# Design review: an antibody Fv against a bacterial ASCH domain-containing protein

A tryptophan on a helix crowded with acidic residues is the most distinctive feature of this site. The target is an ASCH domain-containing protein from bacteria, and the binder is an antibody Fv with one heavy-chain and one light-chain variable domain.

Target sequence: MTACGWRALSIIQPWTWCIAHGFKTVENRNWKPGNPGLRFRGDVLLHAGQKFDRDDYDWIAETFPNIPLPLPHEFERGGIIGRARIVDVVREMDSPWFFGPIGLVMADASPLPFQPCKGALGFFNPGEAARPFASPIPAHLAQGRLL

Starting design: VH: EVQLVQSGAEVKKPGASVKVSCKASGYDITDHRIYWVRQAPGQGLEWIGEIRPSYNVANFNEKFKSRATLTVDTSTSTAYLELSSLRSEDTAVYYCARLFKYDYWGQGTLVTVSS VL: DIQMTQSPSSLSASVGDRVTITCKASQNIQRSLAWFQQKPGKAPKGLIRSVNKLESGVPSRFSGSGSGTDFTLTISSLQPEDFATYYCQQLFGPVRTFGQGTKVEIK

Backbone model:
Amino acid sequence: MTACGWRALSIIQPWTWCIAHGFKTVENRNWKPGNPGLRFRGDVLLHAGQKFDRDDYDWIAETFPNIPLPLPHEFERGGIIGRARIVDVVREMDSPWFFGPIGLVMADASPLPFQPCKGALGFFNPGEAARPFASPIPAHLAQGRLL
Amino acid sequence: EVQLVQSGAEVKKPGASVKVSCKASGYDITDHRIYWVRQAPGQGLEWIGEIRPSYNVANFNEKFKSRATLTVDTSTSTAYLELSSLRSEDTAVYYCARLFKYDYWGQGTLVTVSS
Amino acid sequence: DIQMTQSPSSLSASVGDRVTITCKASQNIQRSLAWFQQKPGKAPKGLIRSVNKLESGVPSRFSGSGSGTDFTLTISSLQPEDFATYYCQQLFGPVRTFGQGTKVEIK
């Protein structure tokens, strides 16, 4: 059996790491109202893209000095680094981590061992890269898996 | 070495739109956020919004959210602010800036809105 | 949005005076506070970030302090080139609000 039930989401570092380690509970997107990903709820693999945003890194380090950020070169890129559960989609949120216009609200985040994997736009099927991880929530709760 | 050079002054009528350009040189524009700030005559600084060029996401002061658009053309290393439905209260000097670590500002663009 | 209230709105001081400008946030912004200087007819210039970290080339007579909601910019010995308007800005919330400014005039 493949891990065909998994969905993954590509996120620019250092945000991916912040979500995976539970410091950031929202992912910002500019998706339009018709995007079917807006209806997705359930387990998602957190994929770190190839890009690293140094301005965001510096802001996190200065604003939250108690967050134990890795050094810039230590951030894992180009693969799965964690998991979370998408529990809501909001257009407003009182959080320094939310800049909108759309927020994917994340719960139950945890880091996972790095698994190399190509990213894609929106929610995507990570294929064989998801094999090491436990099966996600049942298909009736993973309605956005058709990305 | 790092420079932000803005387009020239504009005179507009109420209801029109304006598009101010901000050309970055001396660095890769995708490496840093671009902030937009304005200052009406005799008034303080007002943050309009910012864009993260690396993933083309912008956020705005709620006051401008319905009328402002921020874009970046990476092939020309140029950021743009477009403000629509102009009113006389939009008369101001508009600045682009790159902040954090090393502070760089454009020279400002005067936009005058008068009937 | 997080509101930033500066005081005083203006002040006059002599060369050599110690000048203090305060900035109050409407909610806890931790240490995400910057200070800017603007001279007439010029773009603003960053002075301080993260409450107390001087930008490159900023004279040591400038200092910042505070945390949470209450912040202070101090010029320990005012110089003629310090005639300007000073702004605080919070960078904690996604809407990066400025204070209304403090004009410092040299007597």

Numbering runs sequentially along each chain as shown. Binder residues are always labelled heavy-chain or light-chain. Every structure here is computed rather than measured, and so is every gain, loss or tie.

The tryptophan is target Trp59. Around it on the helix lie Asp55, Asp56, Asp58 and Glu62, with Thr63 and Phe64 just beyond. Nearby loops add Ile12, Lys51, Asp53, Pro96 and Phe99. The site is therefore strongly negative, with greasy patches between the charges.

In the starting model, heavy-chain Arg33 and Arg52 form salt bridges with target Asp56, and light-chain Arg49 forms one with Glu62. Heavy-chain Phe100 covers Trp59, while light-chain Phe92 rests on Thr63, Phe64 and Pro96.

## 1. Light-chain Phe92→Leu

The first mutant carries one substitution in CDR-L3, light-chain Phe92→Leu, and it is predicted to destabilize the complex severely. The working design stays as it is. Phe92 lies against target Thr63, Phe64 and Pro96. With leucine, the model finds no placement it can trust, so there are no new contacts to interpret. A likely reason is that leucine's smaller, non-aromatic side chain fills less of this patch.

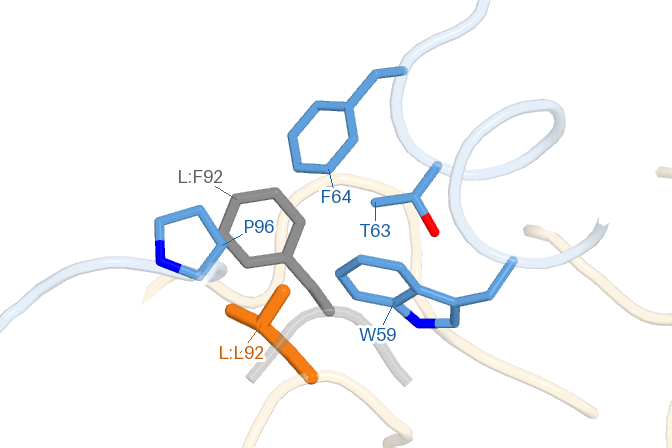
Close-up of light-chain Phe92→Leu, with the old side chain in gray, the new one in orange and target Trp59, Thr63, Phe64 and Pro96 in blue. Only one of the repeated predictions is pictured each time, with dashes for its possible hydrogen bonds; the text goes by what most predictions agree on, which may be fewer bonds.

## 2. Heavy-chain Ser54→Asn with light-chain Arg96→Leu

This mutant pairs heavy-chain Ser54→Asn in CDR-H2 with light-chain Arg96→Leu in CDR-L3, and it underperforms the working design in silico. Neither substitution is kept. Ser54 makes a hydrogen bond to target Asp53 and a backbone hydrogen bond to Lys51; Asn54 has neither and rests on Ile12 instead. Light-chain Arg96 only grazes Trp59, and Leu96 has no lasting contact. The lost polar contacts at position 54 may contribute, but the pair cannot be separated.

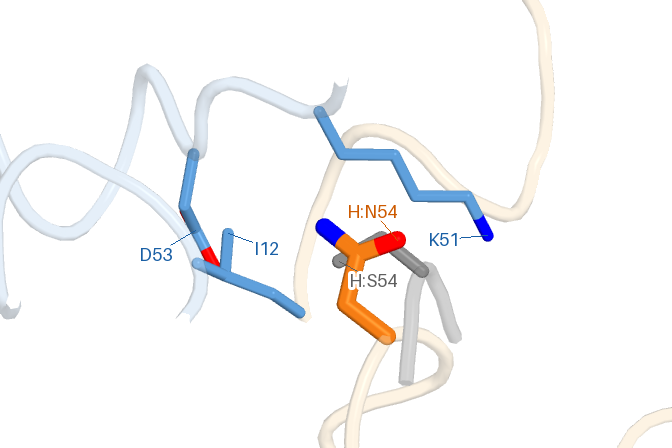
Close-up of heavy-chain Ser54→Asn with target Ile12, Lys51 and Asp53.

## 3. Heavy-chain Leu99→Phe

With heavy-chain Leu99→Phe, a single substitution in CDR-H3, the mutant is superior to the working design by the score, and it is carried forward. Leu99 has no steady contact with the target. Phe99 reaches target Asp55 and Trp59. The probable benefit is added aromatic surface beside the tryptophan.

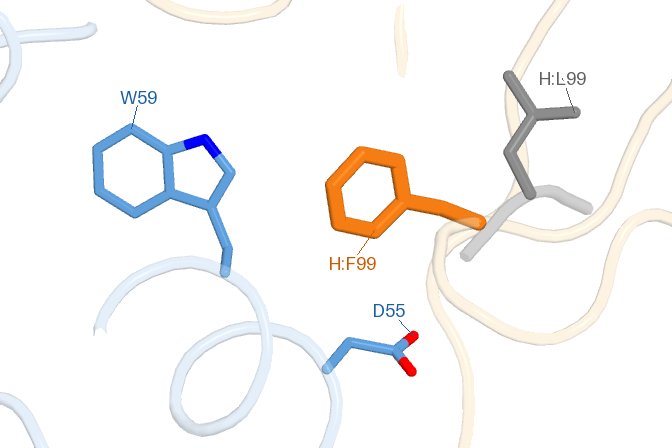
Close-up of heavy-chain Leu99→Phe with target Asp55 and Trp59.

## 4. Heavy-chain Arg52→Lys with light-chain Gln30→Val

Here heavy-chain Arg52→Lys in CDR-H2 is combined with light-chain Gln30→Val in CDR-L1. By the score the mutant is far inferior, and the working design is unchanged. Arg52 forms a salt bridge with target Asp56 and also lies against Phe99. Lys52 keeps the positive charge and bridges both Asp53 and Asp56, but it loses Phe99. Light-chain position 30 makes only marginal contact with Thr63 and Phe64 before and after. Charge alone, it seems, does not replace what arginine does here, although the second substitution leaves some doubt.

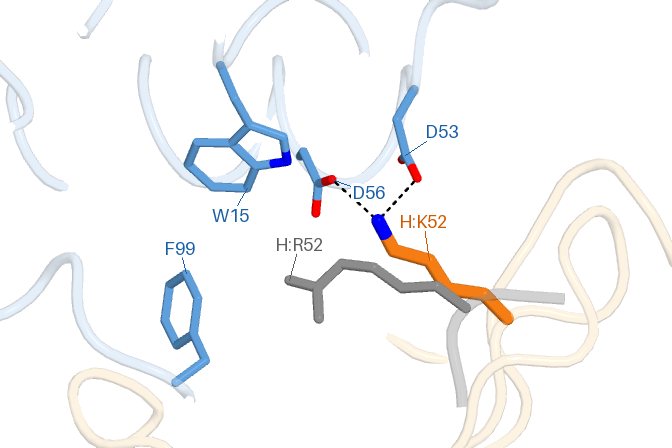
Close-up of heavy-chain Arg52→Lys with target Trp15, Asp53, Asp56 and Phe99.

## 5. Heavy-chain Arg52→Tyr

Heavy-chain Arg52→Tyr, made alone, gives a mutant that is predicted to destabilize the complex by a wide margin, so Arg52 remains. The salt bridge with target Asp56 and the contact with Phe99 both disappear, and Tyr52 sits against Asp53 instead. Nearby, heavy-chain Tyr55 loses its hydrogen bond to Asp53. Tyrosine is neutral, so it cannot answer the acidic charge at Asp56, which plausibly explains much of the loss.

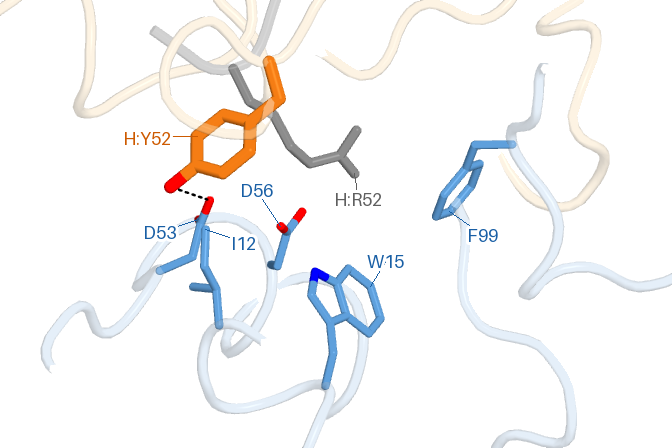
Close-up of heavy-chain Arg52→Tyr with target Ile12, Trp15, Asp53, Asp56 and Phe99.

## 6. Heavy-chain Ser54→Met

The substitution heavy-chain Ser54→Met returns to CDR-H2, and this mutant outperforms the working design in silico. It becomes the new working design. In the current model Ser54 has only slight contact with target Lys51. Met54 spreads over Ile12, Lys51, Phe52 and Asp53. The gain probably comes from a longer, nonpolar side chain covering surface that serine is too small to reach.

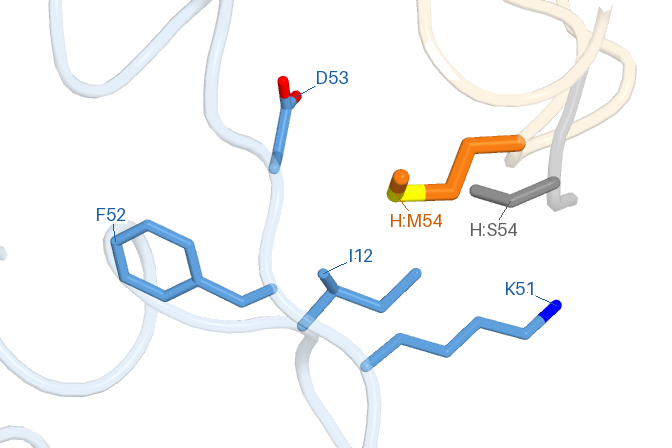
Close-up of heavy-chain Ser54→Met with target Ile12, Lys51, Phe52 and Asp53.

## 7. Heavy-chain Asn56→Phe

Substituting heavy-chain Asn56→Phe, also in CDR-H2, leaves the predicted stability of the complex about level, and the mutant is not adopted. Asn56 makes a backbone hydrogen bond to target Asn30. Phe56 has no steady contact, so the larger aromatic ring gains nothing visible. Light-chain Arg49 also loses some of its contact with Glu62. These losses appear to matter little to the score.

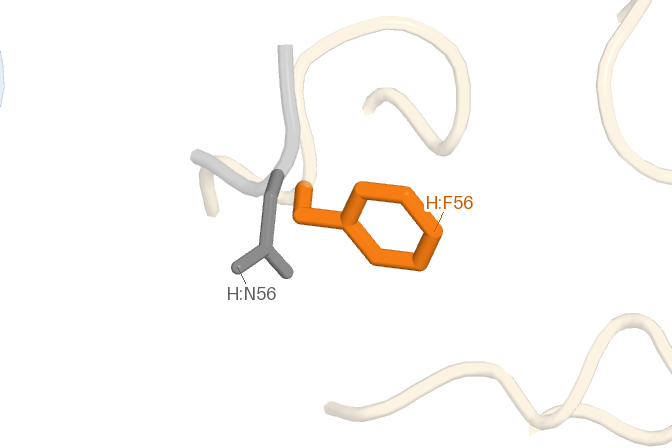
Close-up of heavy-chain Asn56→Phe, where no target residue is close enough to be drawn.

## 8. Heavy-chain Asp31→Tyr

The mutant with heavy-chain Asp31→Tyr in CDR-H1 is on a par with the working design by the score, and Asp31 stays. Both side chains touch target Asp55 only lightly. Removing a negative charge near an acidic residue might be expected to help, but the contact is marginal. Light-chain Lys53 also loses its salt bridge with Glu62 in this model.

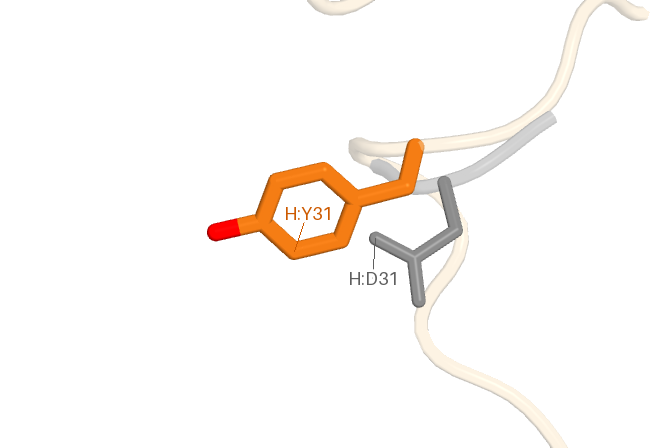
Close-up of heavy-chain Asp31→Tyr, where no target residue is close enough to be drawn.

## 9. Heavy-chain Arg52→Trp with heavy-chain Met54→Val

Two CDR-H2 substitutions are made together: heavy-chain Arg52→Trp and Met54→Val. In silico the mutant underperforms the working design heavily and is set aside. Trp52 keeps contact with target Phe99 and adds Trp15, but the salt bridge with Asp56 is gone. The shorter Val54 retains Ile12 and Lys51 while losing Phe52 and Asp53. Heavy-chain Arg33 also loses its backbone hydrogen bond to Asp55. The missing charge at position 52 is a reasonable suspect, though the result belongs to the pair.

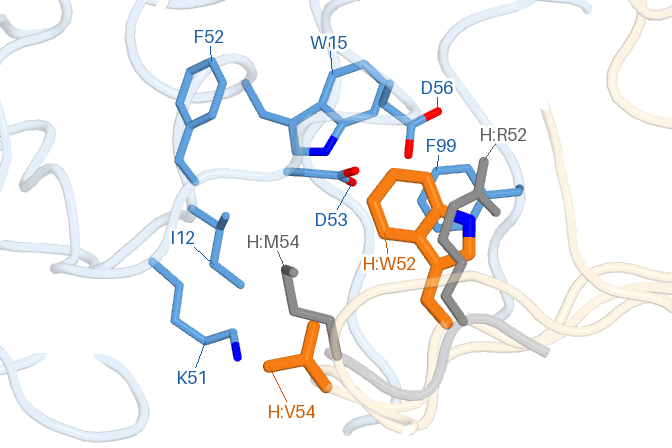
Close-up of heavy-chain Arg52→Trp and Met54→Val with target Ile12, Trp15, Lys51, Phe52, Asp53, Asp56 and Phe99.

## 10. Light-chain Phe92→Met

Light-chain Phe92→Met, tested alone, yields a mutant that is inferior by the score, and Phe92 is retained. Met92 still rests on target Phe64 and Pro96 but no longer meets Thr63. Elsewhere, light-chain Ser32 loses its hydrogen bond to Thr63, and light-chain Lys53 loses its salt bridge with Glu62. New hydrogen bonds from heavy-chain Asn59 and light-chain Arg31 do not make up the difference. Weaker cover around Thr63 is the simplest reading.

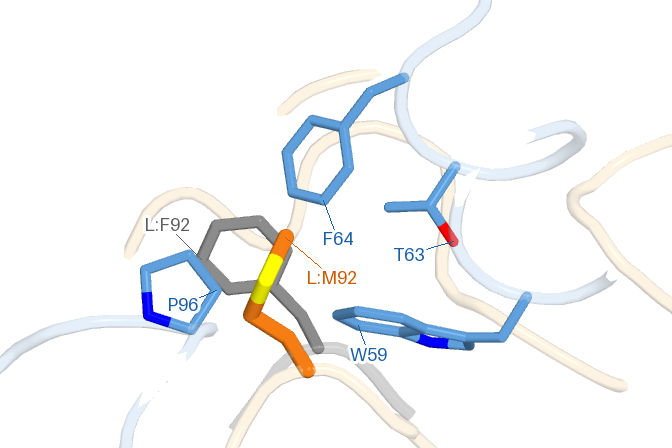
Close-up of light-chain Phe92→Met with target Trp59, Thr63, Phe64 and Pro96.

## 11. Heavy-chain Val57→Met with light-chain Gly93→Tyr

This mutant joins heavy-chain Val57→Met in CDR-H2 to light-chain Gly93→Tyr in CDR-L3. It is predicted to stabilize the complex relative to the working design, and both substitutions are carried forward. Val57 touches target Asn30 and Phe99; Met57 keeps those and extends to Asn28 and Arg29. Gly93 has no steady contact, whereas Tyr93 lies against Ser95 and Pro96. Both larger side chains add contact surface, but nothing shows how the gain divides between them.

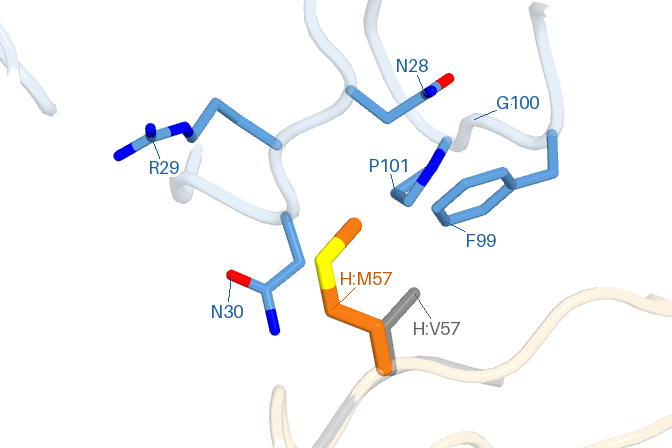
Close-up of heavy-chain Val57→Met with target Asn28, Arg29, Asn30, Phe99, Gly100 and Pro101.

## 12. Light-chain Ser50→Thr

For light-chain Ser50→Thr in CDR-L2, the score hardly moves, and the working design keeps serine. Ser50 hydrogen-bonds to target Glu62. Thr50 does the same and adds some packing against that residue. The two side chains are chemically close, which fits the near tie.

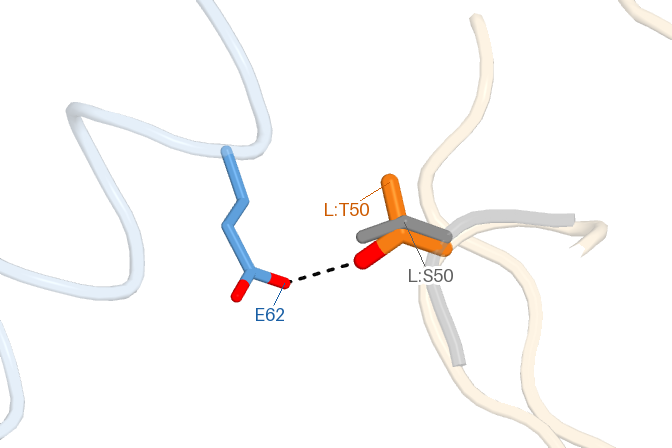
Close-up of light-chain Ser50→Thr with target Glu62.

## 13. Heavy-chain Phe100→Tyr with light-chain Phe92→Lys

Heavy-chain Phe100→Tyr in CDR-H3 and light-chain Phe92→Lys in CDR-L3 are tested together, and the mutant matches the working design in silico. Neither is adopted. Tyr100 keeps Phe100's contacts with target Asp58, Trp59 and Glu62 and adds a hydrogen bond to Glu62. Lys92 still covers Thr63, Phe64 and Pro96. Retaining these contacts may explain the tie, but one substitution could be masking the other.

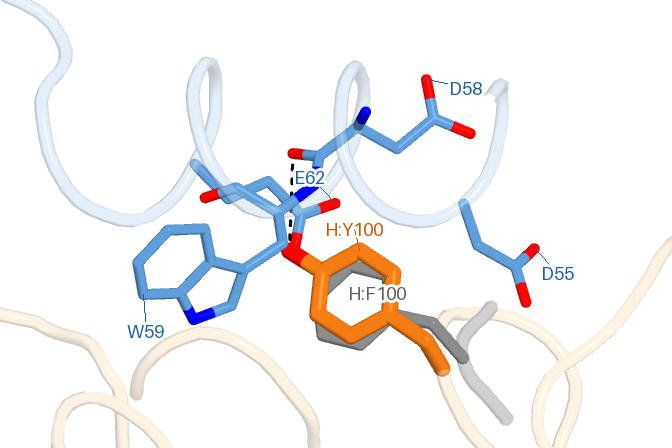
Close-up of heavy-chain Phe100→Tyr with target Asp55, Asp58, Trp59 and Glu62.

## 14. Heavy-chain Phe99→Tyr with light-chain Arg49→Tyr

This double mutant, heavy-chain Phe99→Tyr in CDR-H3 plus light-chain Arg49→Tyr in the framework, is neither better nor worse than the working design to any clear degree. The working design stands. Tyr99 settles against target Asp55, where Phe99 has light contact with Asp55 and Trp59. Arg49's salt bridge with Glu62 is lost, and Tyr49 scarcely reaches that residue. The contacts do not explain why so visible a loss costs so little.

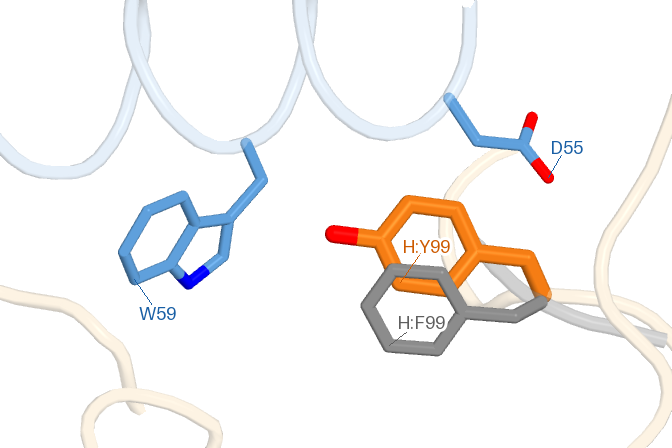
Close-up of heavy-chain Phe99→Tyr with target Asp55 and Trp59.

## 15. Heavy-chain Lys101→Pro

Last comes heavy-chain Lys101→Pro in CDR-H3, a mutant that ends up about even with the working design by the score; Lys101 stays. Lys101 forms a salt bridge with target Asp58, and Pro101 has no steady contact. The contacts alone would suggest a loss, so the tie remains unexplained.

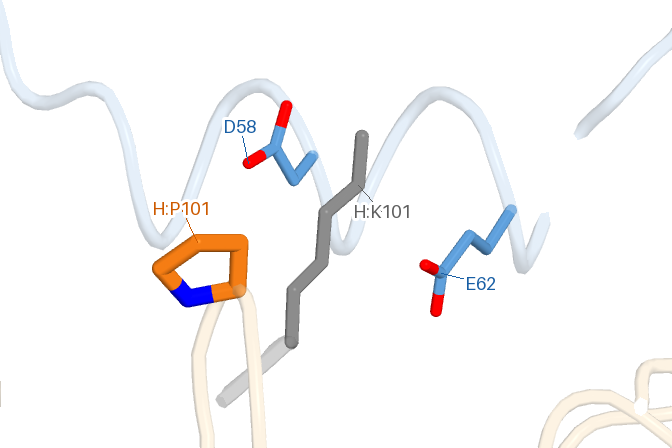
Close-up of heavy-chain Lys101→Pro with target Asp58 and Glu62.

## The final design

The overall best is the mutant from trial 11. It carries heavy-chain Ser54→Met, Val57→Met and Leu99→Phe, with light-chain Gly93→Tyr, and is predicted to be far more stable in complex than the starting design.

Final design: VH: EVQLVQSGAEVKKPGASVKVSCKASGYDITDHRIYWVRQAPGQGLEWIGEIRPMYNMANFNEKFKSRATLTVDTSTSTAYLELSSLRSEDTAVYYCARFFKYDYWGQGTLVTVSS VL: DIQMTQSPSSLSASVGDRVTITCKASQNIQRSLAWFQQKPGKAPKGLIRSVNKLESGVPSRFSGSGSGTDFTLTISSLQPEDFATYYCQQLFYPVRTFGQGTKVEIK

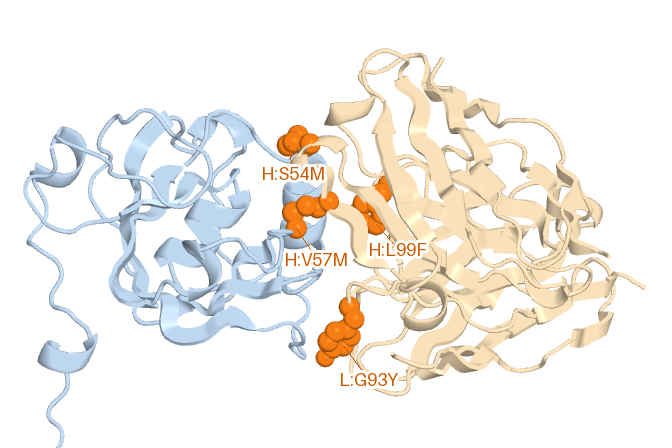
The whole final complex, with the target in pale blue, the binder in pale orange and the side chains that differ from the start as orange spheres.

## What this target wants from a binder

The predictions most consistently favor arginine at heavy-chain position 52, where it pairs with Asp56 and lies against Phe99. Lysine, tyrosine and tryptophan all fare far worse there, though only tyrosine is tested alone. Avoid giving up either the charge or the Phe99 contact.

At light-chain position 92, favor a side chain that covers Thr63, Phe64 and Pro96. Phenylalanine does so; leucine and methionine, each tested alone, score worse. Lysine is tolerated only alongside a second substitution, so aromaticity may not be essential.

Heavy-chain position 54 favors a long, nonpolar side chain: methionine improves on serine by itself. Asparagine and valine appear in losing pairs, which makes them doubtful rather than excluded. At heavy-chain position 99, phenylalanine improves on leucine, and tyrosine may serve as well. Methionine at heavy-chain position 57 and tyrosine at light-chain position 93 are favored together, with their separate shares unknown.

Heavy-chain positions 31, 56 and 101 and light-chain position 50 tolerate the single changes tried, so a visible contact there is a weak guide to the score. Heavy-chain Arg33 and Tyr55 and light-chain Leu91 also hold contacts in the final model, but they are never varied, so keeping them is a cautious choice, not a tested lesson.